Student: The target is an HMA domain-containing protein from Eubacteriales: MVIGEITLDIDEENKISLQQILGQLEGILQYQLKHRDVIVFYDSQRISYDQILETALQANYHISRFYVTEEEC

The starting antibody Fv is: VH: QVQLVQSGAEVKKPGASVKVSCKGSGYTFTDYKIHWVRQAPGQRLEWIGEIDPEGGSTYYNQKFKGRVTLTVDISASTAYMELSSLRSEDTAVYYCARVLRGEGNYEALDVWGQGTLVTVSS VL: DVVMTQSPLSLPVTPGEPASISCRSSQSLLLLGNKNYLNWYLQKPGQSPQLLIYGASKRFSGVPDRFSGSGSGTDFTLKISRVEAEDVGVYYCMQDLSDTDTFGQGTKVEIK

Structure prediction before any mutation:
């Protein structure tokens, strides 16, 4: 399994709603809040970071910055 | 040579404000977040907040929210911390520090300023 | 806030001997990918803190290999395999996982 990590710098204060939306996607493994950041861990063989990013954007979250790291386990 | 150089020591009365500067050199200032940390005499280090120079976004320790303002001047490669309504408990050395980059979302502080002593006394 | 607890708070050492510092967090610092959000800093007398270890065990560039970090979850250790005179100062652990970064109390290492 290749674990991906996308960090989203979210301008929206209601991060719990984003967690619920992302939690409906297959391949999401873990969700963590850190300062302004929403950290999402995913199985990169089941979902891409582009799908995660697009889902947040379609839900009208403003993302000022993001970055992605993928590591083998 | 990567450096963060802070403004000099300040002596303030209770109720006043202080603004500490932190000038970065030897690197691309907007590529790295800046954190602010303080250390009161005989106390542990205490995190104040962060600022991303790209866009100016901030996040504050709730303990200081409402009294602290972090800003940047990109053209001068300088970050600022302003702390208002000073009390004697705010006497501390205030540090700025740069966040390590290239290690995902680890936010270890790889370069520190020399510290600025702020003394609040009546 | 995540509470960081160090022990011992004072550590007198003899040069050339090993030293060990413990740090415990009130919450797990472990996320997926075997990532632990625990850092170690050294503050030498009269100086600013300097980064030694991040990610629990990753040695920062330029840090001597006599320094090593270990542990996972809530229990972490910094080891100095052979203490040198230049290693005196206060060692702090810090977590960078939660909404507020927090530091341990510090461990003062000094030559006895």
């Amino acid at each position: 399994m290749v674990i991906g990590e996308i960090t989203l710098d979210i301008d929206e204060e209601n991060k719990i709603s984003l967690q619920q939306i992302l939690g409906q996607l297959e391949g999401i493994l873990q969700y963590q809040l850190k300062h302004r950041d929403v950290i999402v861990f995913y199985d990169s063989q089941r979902i891409s970071y582009d799908q995660i990013l697009e889902t947040a954007l379609q839900a009208n979250y403003h993302i000022s910055r993001f970055y992605v790291t993928e590591e083998e386990c | 040579q990567v450096q963060l150089v802070q403004s000099g020591a300040e002596v303030k009365k209770p109720g006043a404000s202080v603004k500490v500067s932190c000038k970065g050199s030897g690197y691309t200032f907007t590529d790295y977040k800046i954190h602010w940390v303080r250390q009161a005499p005989g106390q542990r280090l205490e995190w104040i907040g962060e600022i991303d120079p790209e866009g100016g976004s901030t996040y504050y320790n709730q303990k200081f929210k409402g009294r602290v303002t972090l800003t940047v001047d990109i053209s001068a490669s300088t970050a600022y911390m302003e702390l208002s309504s000073l009390r004697s408990e705010d006497t501390a050395v205030y540090y700025c520090a740069r966040v390590l980059r290239g290690e995902g979302n680890y936010e270890a502080l790889d370069v520190w300023g020399q510290g600025t002593l702020v003394t609040v006394s009546s | 806030d995540v509470v960081m607890t160090q022990s011992p708070l004072s550590l007198p050492v003899t040069p050339g001997e090993p030293a060990s510092i413990s740090c415990r967090s009130s919450q797990s610092l472990l996320l997926l990918g075997n990532k632990n959000y625990l850092n170690w800093y050294l503050q030498k007398p009269g100086q600013s803190p300097q980064l030694l270890i991040y990610g629990a065990s990753k040695r920062f560039s330029g840090v001597p290999d006599r320094f090593s970090g270990s542990g996972s979850g809530t229990d972490f250790t910094l080891k100095i395999s052979r203490v040198e005179a230049e290693d005196v100062g206060v060692y702090y652990c810090m977590q960078d996982l939660s909404d507020t970064d927090t530091f341990g109390q510090g461990t003062k290492v000094e030559i006895k």

Tutor: All structures and shifts in binding discussed here are computed predictions, not laboratory observations.

Student: With each chain numbered sequentially, what does heavy-chain N105->F do?

Tutor: Computed binding stays about level. In CDR-H3, asparagine hydrogen-bonds to target E5 and T7 and has a backbone hydrogen bond with K34. Phenylalanine instead rests against target T7, K34 and D37 while still touching I39, so packing may offset the lost bonds.

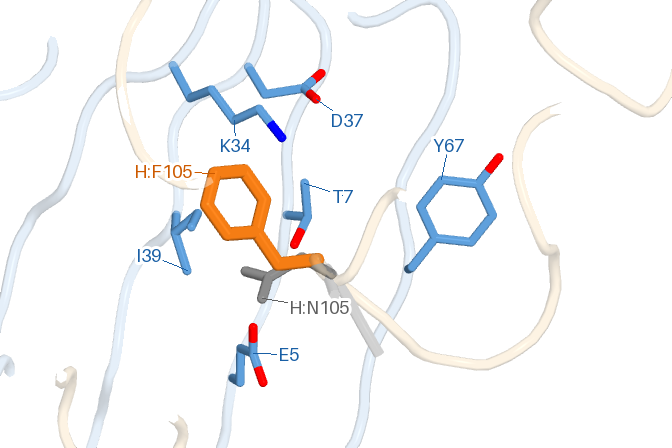
Heavy-chain N105->F, old side chain gray and new orange, with target residues including E5, T7 and I39 in blue. These views use one predicted model apiece and draw its polar contacts as dashes; the text counts only contacts that most of the models share.

Student: What about heavy-chain Y59->Q with light-chain L32->W and D96->F?

Tutor: The prediction is about even. The larger tryptophan in CDR-L1 additionally reaches target I3 and C73. However, glutamine loses tyrosine's contact with target R36, and phenylalanine replaces a backbone hydrogen bond to target K34 with packing. Gains and losses may cancel.

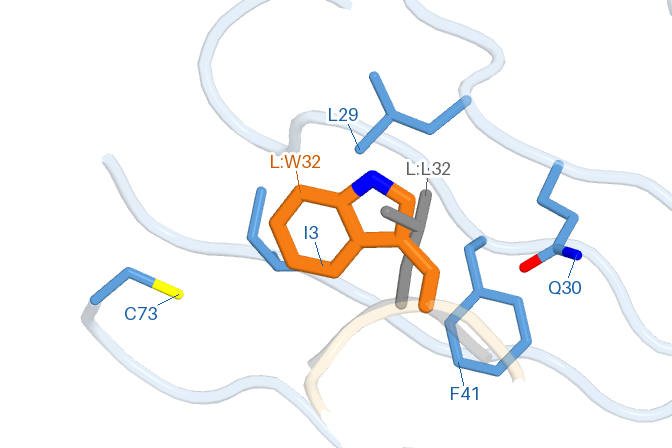
Light-chain L32->W with target I3, L29, Q30, F41 and C73.

Student: And heavy-chain N105->D?

Tutor: It is predicted to bind about as well. Aspartate keeps the contacts with target K34 and I39, but loses the hydrogen bonds to E5 and T7 and puts a negative charge near E5. Those bonds appear dispensable.

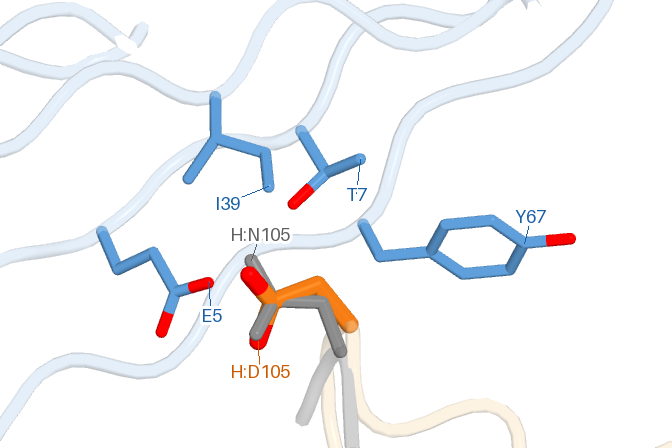
Heavy-chain N105->D with target E5, T7, I39 and Y67.

Student: How does heavy-chain Y106->T fare?

Tutor: Computed binding hardly moves. This CDR-H3 tyrosine only grazes target K34, and threonine makes no lasting contact, so the ring probably contributes little.

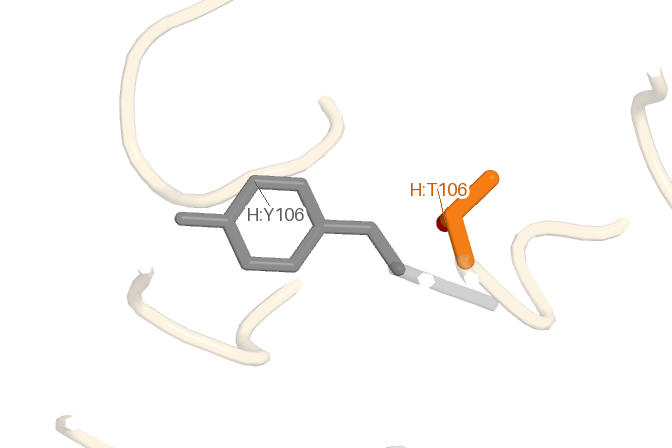
Heavy-chain Y106->T, with no target residue near enough to draw.

Student: Suppose heavy-chain S57->T and N105->F come with light-chain L31->M?

Tutor: That design roughly ties in the prediction. Threonine touches target R36 as serine does, phenylalanine again trades hydrogen bonds for packing, and methionine adds target Q30 to leucine's contacts with Q32 and F41.

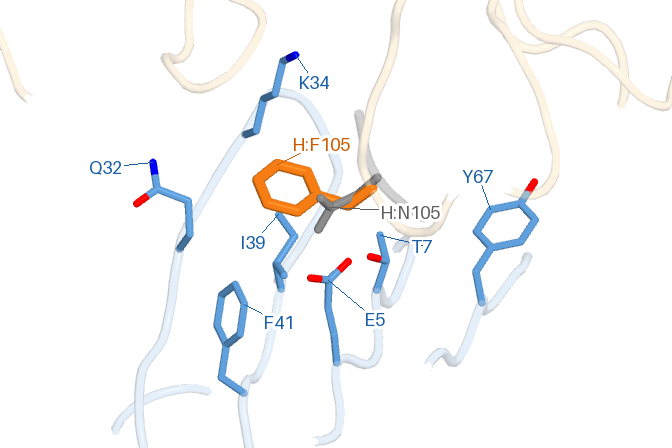
Heavy-chain N105->F with target residues including E5, T7 and I39.

Student: What does light-chain K35->R do?

Tutor: Predicted binding is much the same. Either positive side chain forms a salt bridge from CDR-L1 to target E5, and arginine's added packing there brings no evident benefit. The start remains the running best.

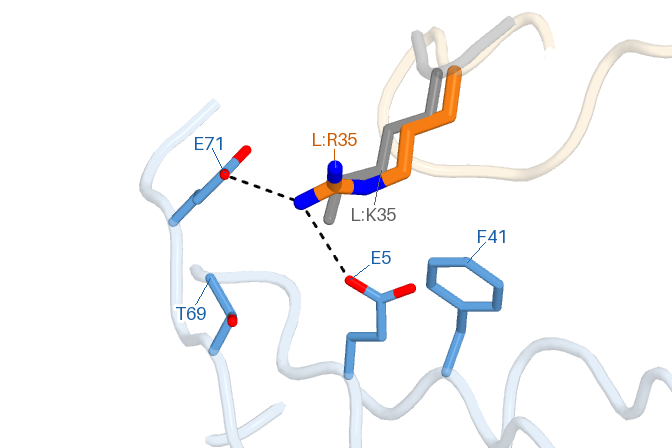
Light-chain K35->R with target E5, F41, T69 and E71.

Student: And light-chain S98->T?

Tutor: It comes out ahead in the prediction and becomes the running best. Serine in CDR-L3 brushes target K34 and H35; threonine also brushes Q32 and L33. Elsewhere, heavy-chain Y59 meets target E12, and salt bridges join heavy-chain K65 to target E12 and light-chain D99 to target K15. The branched side chain may help indirectly by settling the loop.

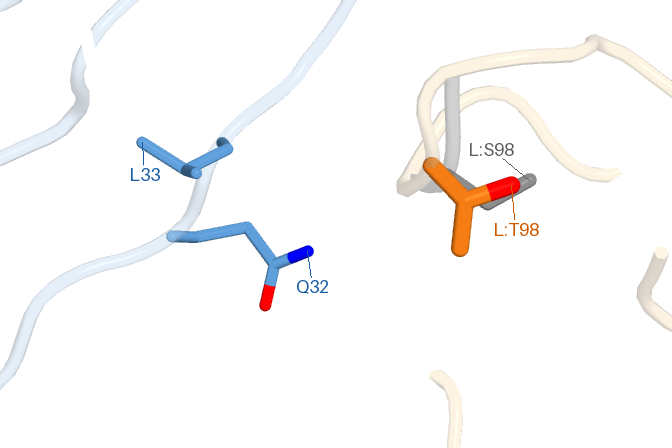
Light-chain S98->T with target Q32 and L33.

Student: What happens with heavy-chain K33->N?

Tutor: Computed binding goes down. The CDR-H1 lysine forms a salt bridge with target D37, whereas the shorter, neutral asparagine scarcely reaches target R36. The bridge from light-chain D99 to target K15 also disappears. Lost charge pairing is the likely cost, and lysine stays.

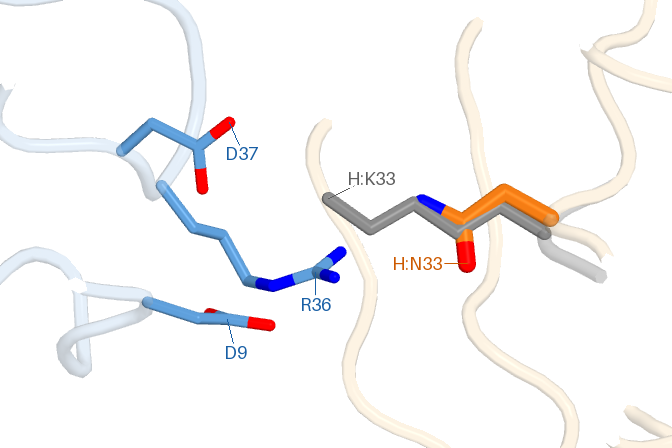
Heavy-chain K33->N with target D9, R36 and D37.

Student: How about light-chain T98->Y?

Tutor: It is level with the running best in the prediction, so threonine stays. Despite its size, tyrosine makes the same glancing contacts with target Q32 through H35.

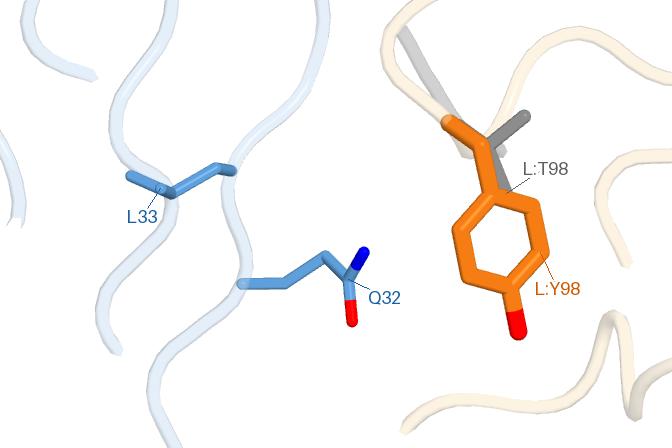
Light-chain T98->Y with target Q32 and L33.

Student: And heavy-chain Y59->V?

Tutor: This change is predicted to weaken binding. In CDR-H2, valine still touches target H35 and R36 but lacks tyrosine's reach to E12. The salt bridges to target E12 and K15 vanish too, suggesting that the ring supports this edge of the interface.

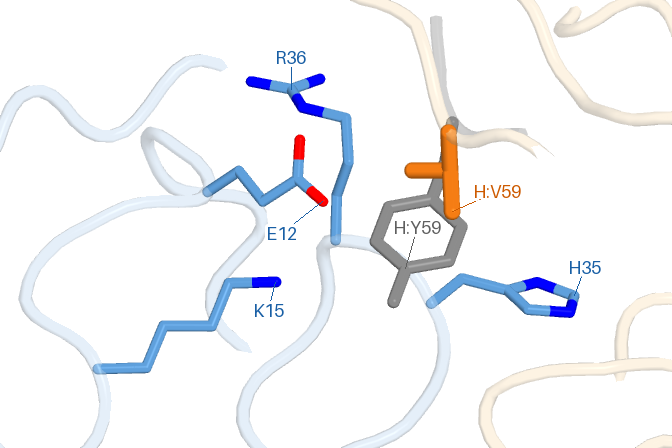
Heavy-chain Y59->V with target E12, K15, H35 and R36.

Student: What about light-chain L30->V, G33->L and T100->V together?

Tutor: Computed binding goes up, and all three carry forward. Where glycine has no stable contact, the new CDR-L1 leucine lies against target I3, F41 and E71. Light-chain position 30 stays off the target, and position 100 still only skims target H35. Covering hydrophobic I3 and F41 on the target is a plausible explanation, though no design isolates that change.

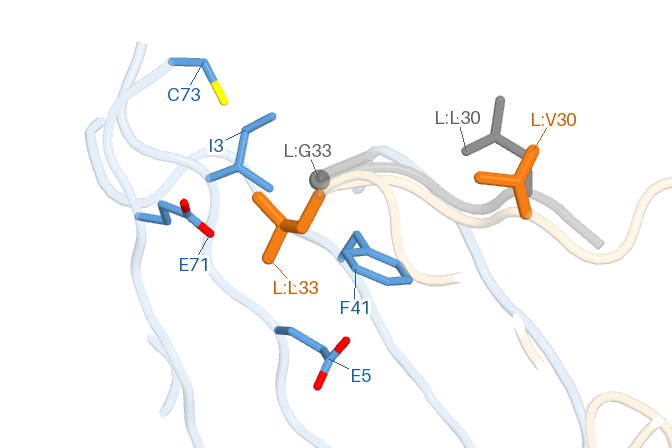
Light-chain G33->L and L30->V with target residues including I3, F41 and E71.

Student: How do heavy-chain E50->Q and N105->T fare with light-chain D101->P?

Tutor: They come out behind in the prediction. Glutamine keeps glutamate's hydrogen bond to target H35, and threonine keeps the bond to target E5 but not T7. Proline in CDR-L3 touches target H35 without aspartate's hydrogen bond, and a salt bridge between heavy-chain K33 and target D9 is lost. Poorer polar pairing may be responsible, but the changes cannot be separated.

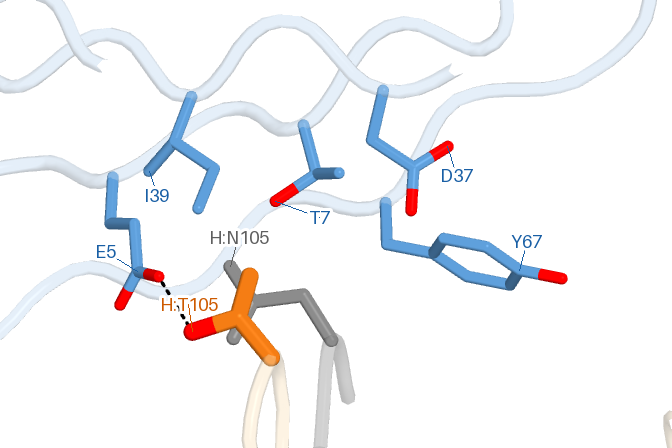
Heavy-chain N105->T with target residues including E5, T7 and I39.

Student: And heavy-chain S57->T alone?

Tutor: Computed binding holds steady. Both residues offer a hydroxyl from CDR-H2, and both touch and hydrogen-bond to target R36.

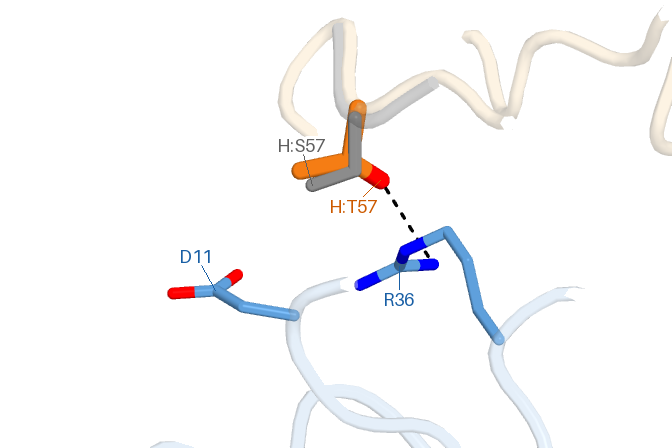
Heavy-chain S57->T with target D11 and R36.

Student: What does heavy-chain V99->L do?

Tutor: It is predicted to strengthen binding and joins the running best. Neither residue has a stable target contact, so direct contacts do not explain it. Elsewhere, heavy-chain R101 moves from near the like-charged target R65 onto Y67, light-chain K35 meets target F41, and light-chain L97 gains a backbone hydrogen bond with target Q32, while heavy-chain N105 leaves target T7. Leucine may reshape CDR-H3 from within.

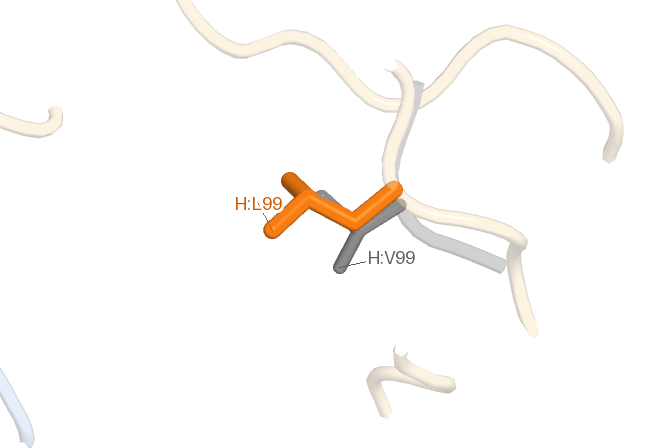
Heavy-chain V99->L, with no target residue near enough to draw.

Student: Suppose heavy-chain N105->P comes with light-chain L32->I and D101->I?

Tutor: That design is predicted to bind worse. Proline leans on target E5, which asparagine now only brushes. Light-chain I32 loses packing against target Q30 but keeps the backbone bond, and light-chain I101 cannot replace aspartate's hydrogen bond to target H35. Both designs that remove this bond fall behind, which suggests it matters, although each carries other changes.

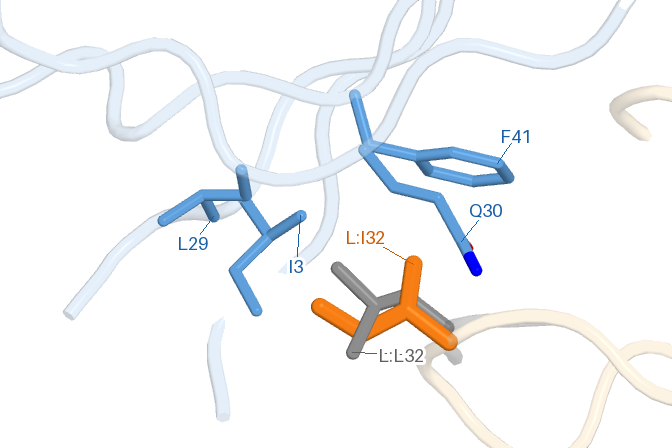
Light-chain L32->I with target I3, L29, Q30 and F41.

Student: And light-chain L31->P?

Tutor: Computed binding goes down. Leucine lies across target Q30, Q32 and F41; proline keeps F41 and has a backbone hydrogen bond with Q30, but loses Q32. Light-chain K35 also leaves target F41. Proline probably covers this strand surface less well and may constrain CDR-L1.

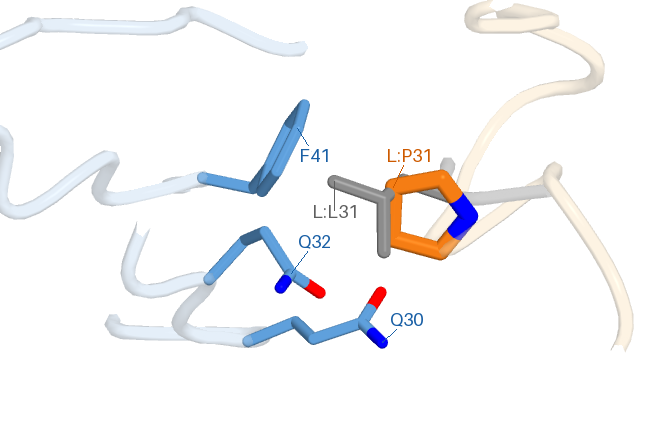
Light-chain L31->P with target Q30, Q32 and F41.

Student: What about heavy-chain R101->I and N105->L with light-chain L32->G?

Tutor: The prediction shows little difference. Isoleucine keeps arginine's contact with target Y67, and leucine settles against target E5, Y67, V68 and T69, where asparagine has little contact. Glycine gives up packing on target L29, Q30 and F41, keeping only the backbone bond to Q30. The heavy-chain gains may balance the light-chain losses.

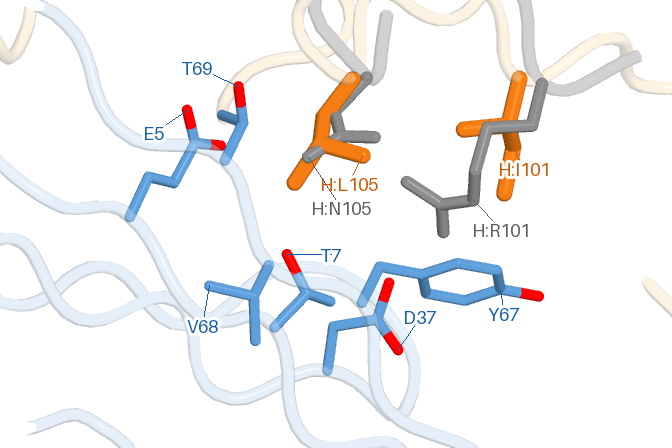
Heavy-chain N105->L and R101->I with target residues including E5, Y67, V68 and T69.

Student: How does heavy-chain D52->S fare?

Tutor: Computed binding is essentially unchanged. The CDR-H2 aspartate pairs with target R65 but sits near the negative target D9. Serine removes both attraction and repulsion, while heavy-chain D31 takes over the salt bridge, which may explain the tie.

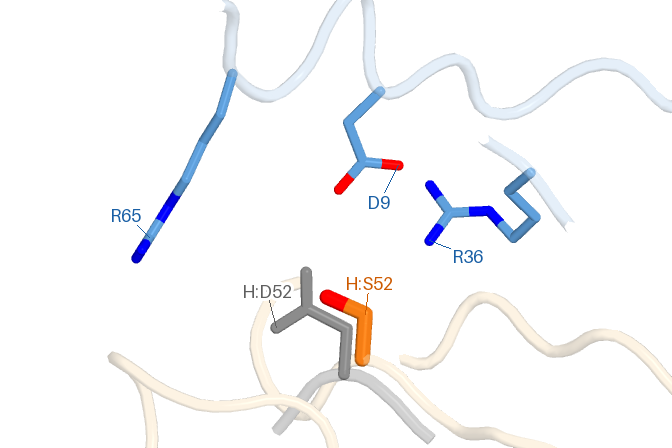
Heavy-chain D52->S with target D9, R36 and R65.

Student: Which design is best overall?

Tutor: The one carrying heavy-chain V99->L and light-chain L30->V, G33->L, S98->T and T100->V. It is predicted to bind far better than the start, with a confidently modelled interface: VH: QVQLVQSGAEVKKPGASVKVSCKGSGYTFTDYKIHWVRQAPGQRLEWIGEIDPEGGSTYYNQKFKGRVTLTVDISASTAYMELSSLRSEDTAVYYCARLLRGEGNYEALDVWGQGTLVTVSS VL: DVVMTQSPLSLPVTPGEPASISCRSSQSLVLLLNKNYLNWYLQKPGQSPQLLIYGASKRFSGVPDRFSGSGSGTDFTLKISRVEAEDVGVYYCMQDLTDVDTFGQGTKVEIK

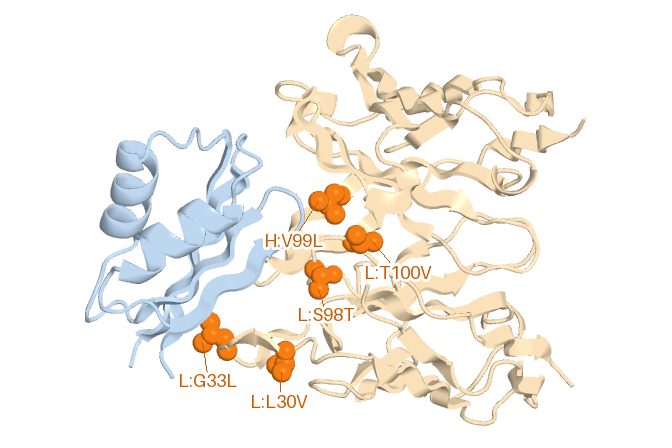
The whole final complex, target pale blue and binder pale orange, with side chains that differ from the start as orange spheres.

Student: So what does this target want from a binder?

Tutor: The predictions favor hydrophobic cover over the target's strands around I3, L29 and F41, supplied by light-chain L31, L32 and L33, with lysine or arginine at light-chain 35 facing target E5.

They also favor polar partners for target K34 and H35: heavy-chain E107 and light-chain D96 pair with the lysine, while heavy-chain E50 and light-chain D101 hydrogen-bond to the histidine. Heavy-chain Y59 lays a large ring beside target H35 and R36, heavy-chain K33 offers positive charge near target D9 and D37, and light-chain D99 offers negative charge to target K15. Light-chain T98 and heavy-chain L99 appear to help indirectly, while heavy-chain 105 tolerates varied side chains.

The predictions disfavor proline at light-chain 31, valine at heavy-chain 59, a short neutral replacement for heavy-chain K33 and, less certainly, a nonpolar replacement for light-chain D101.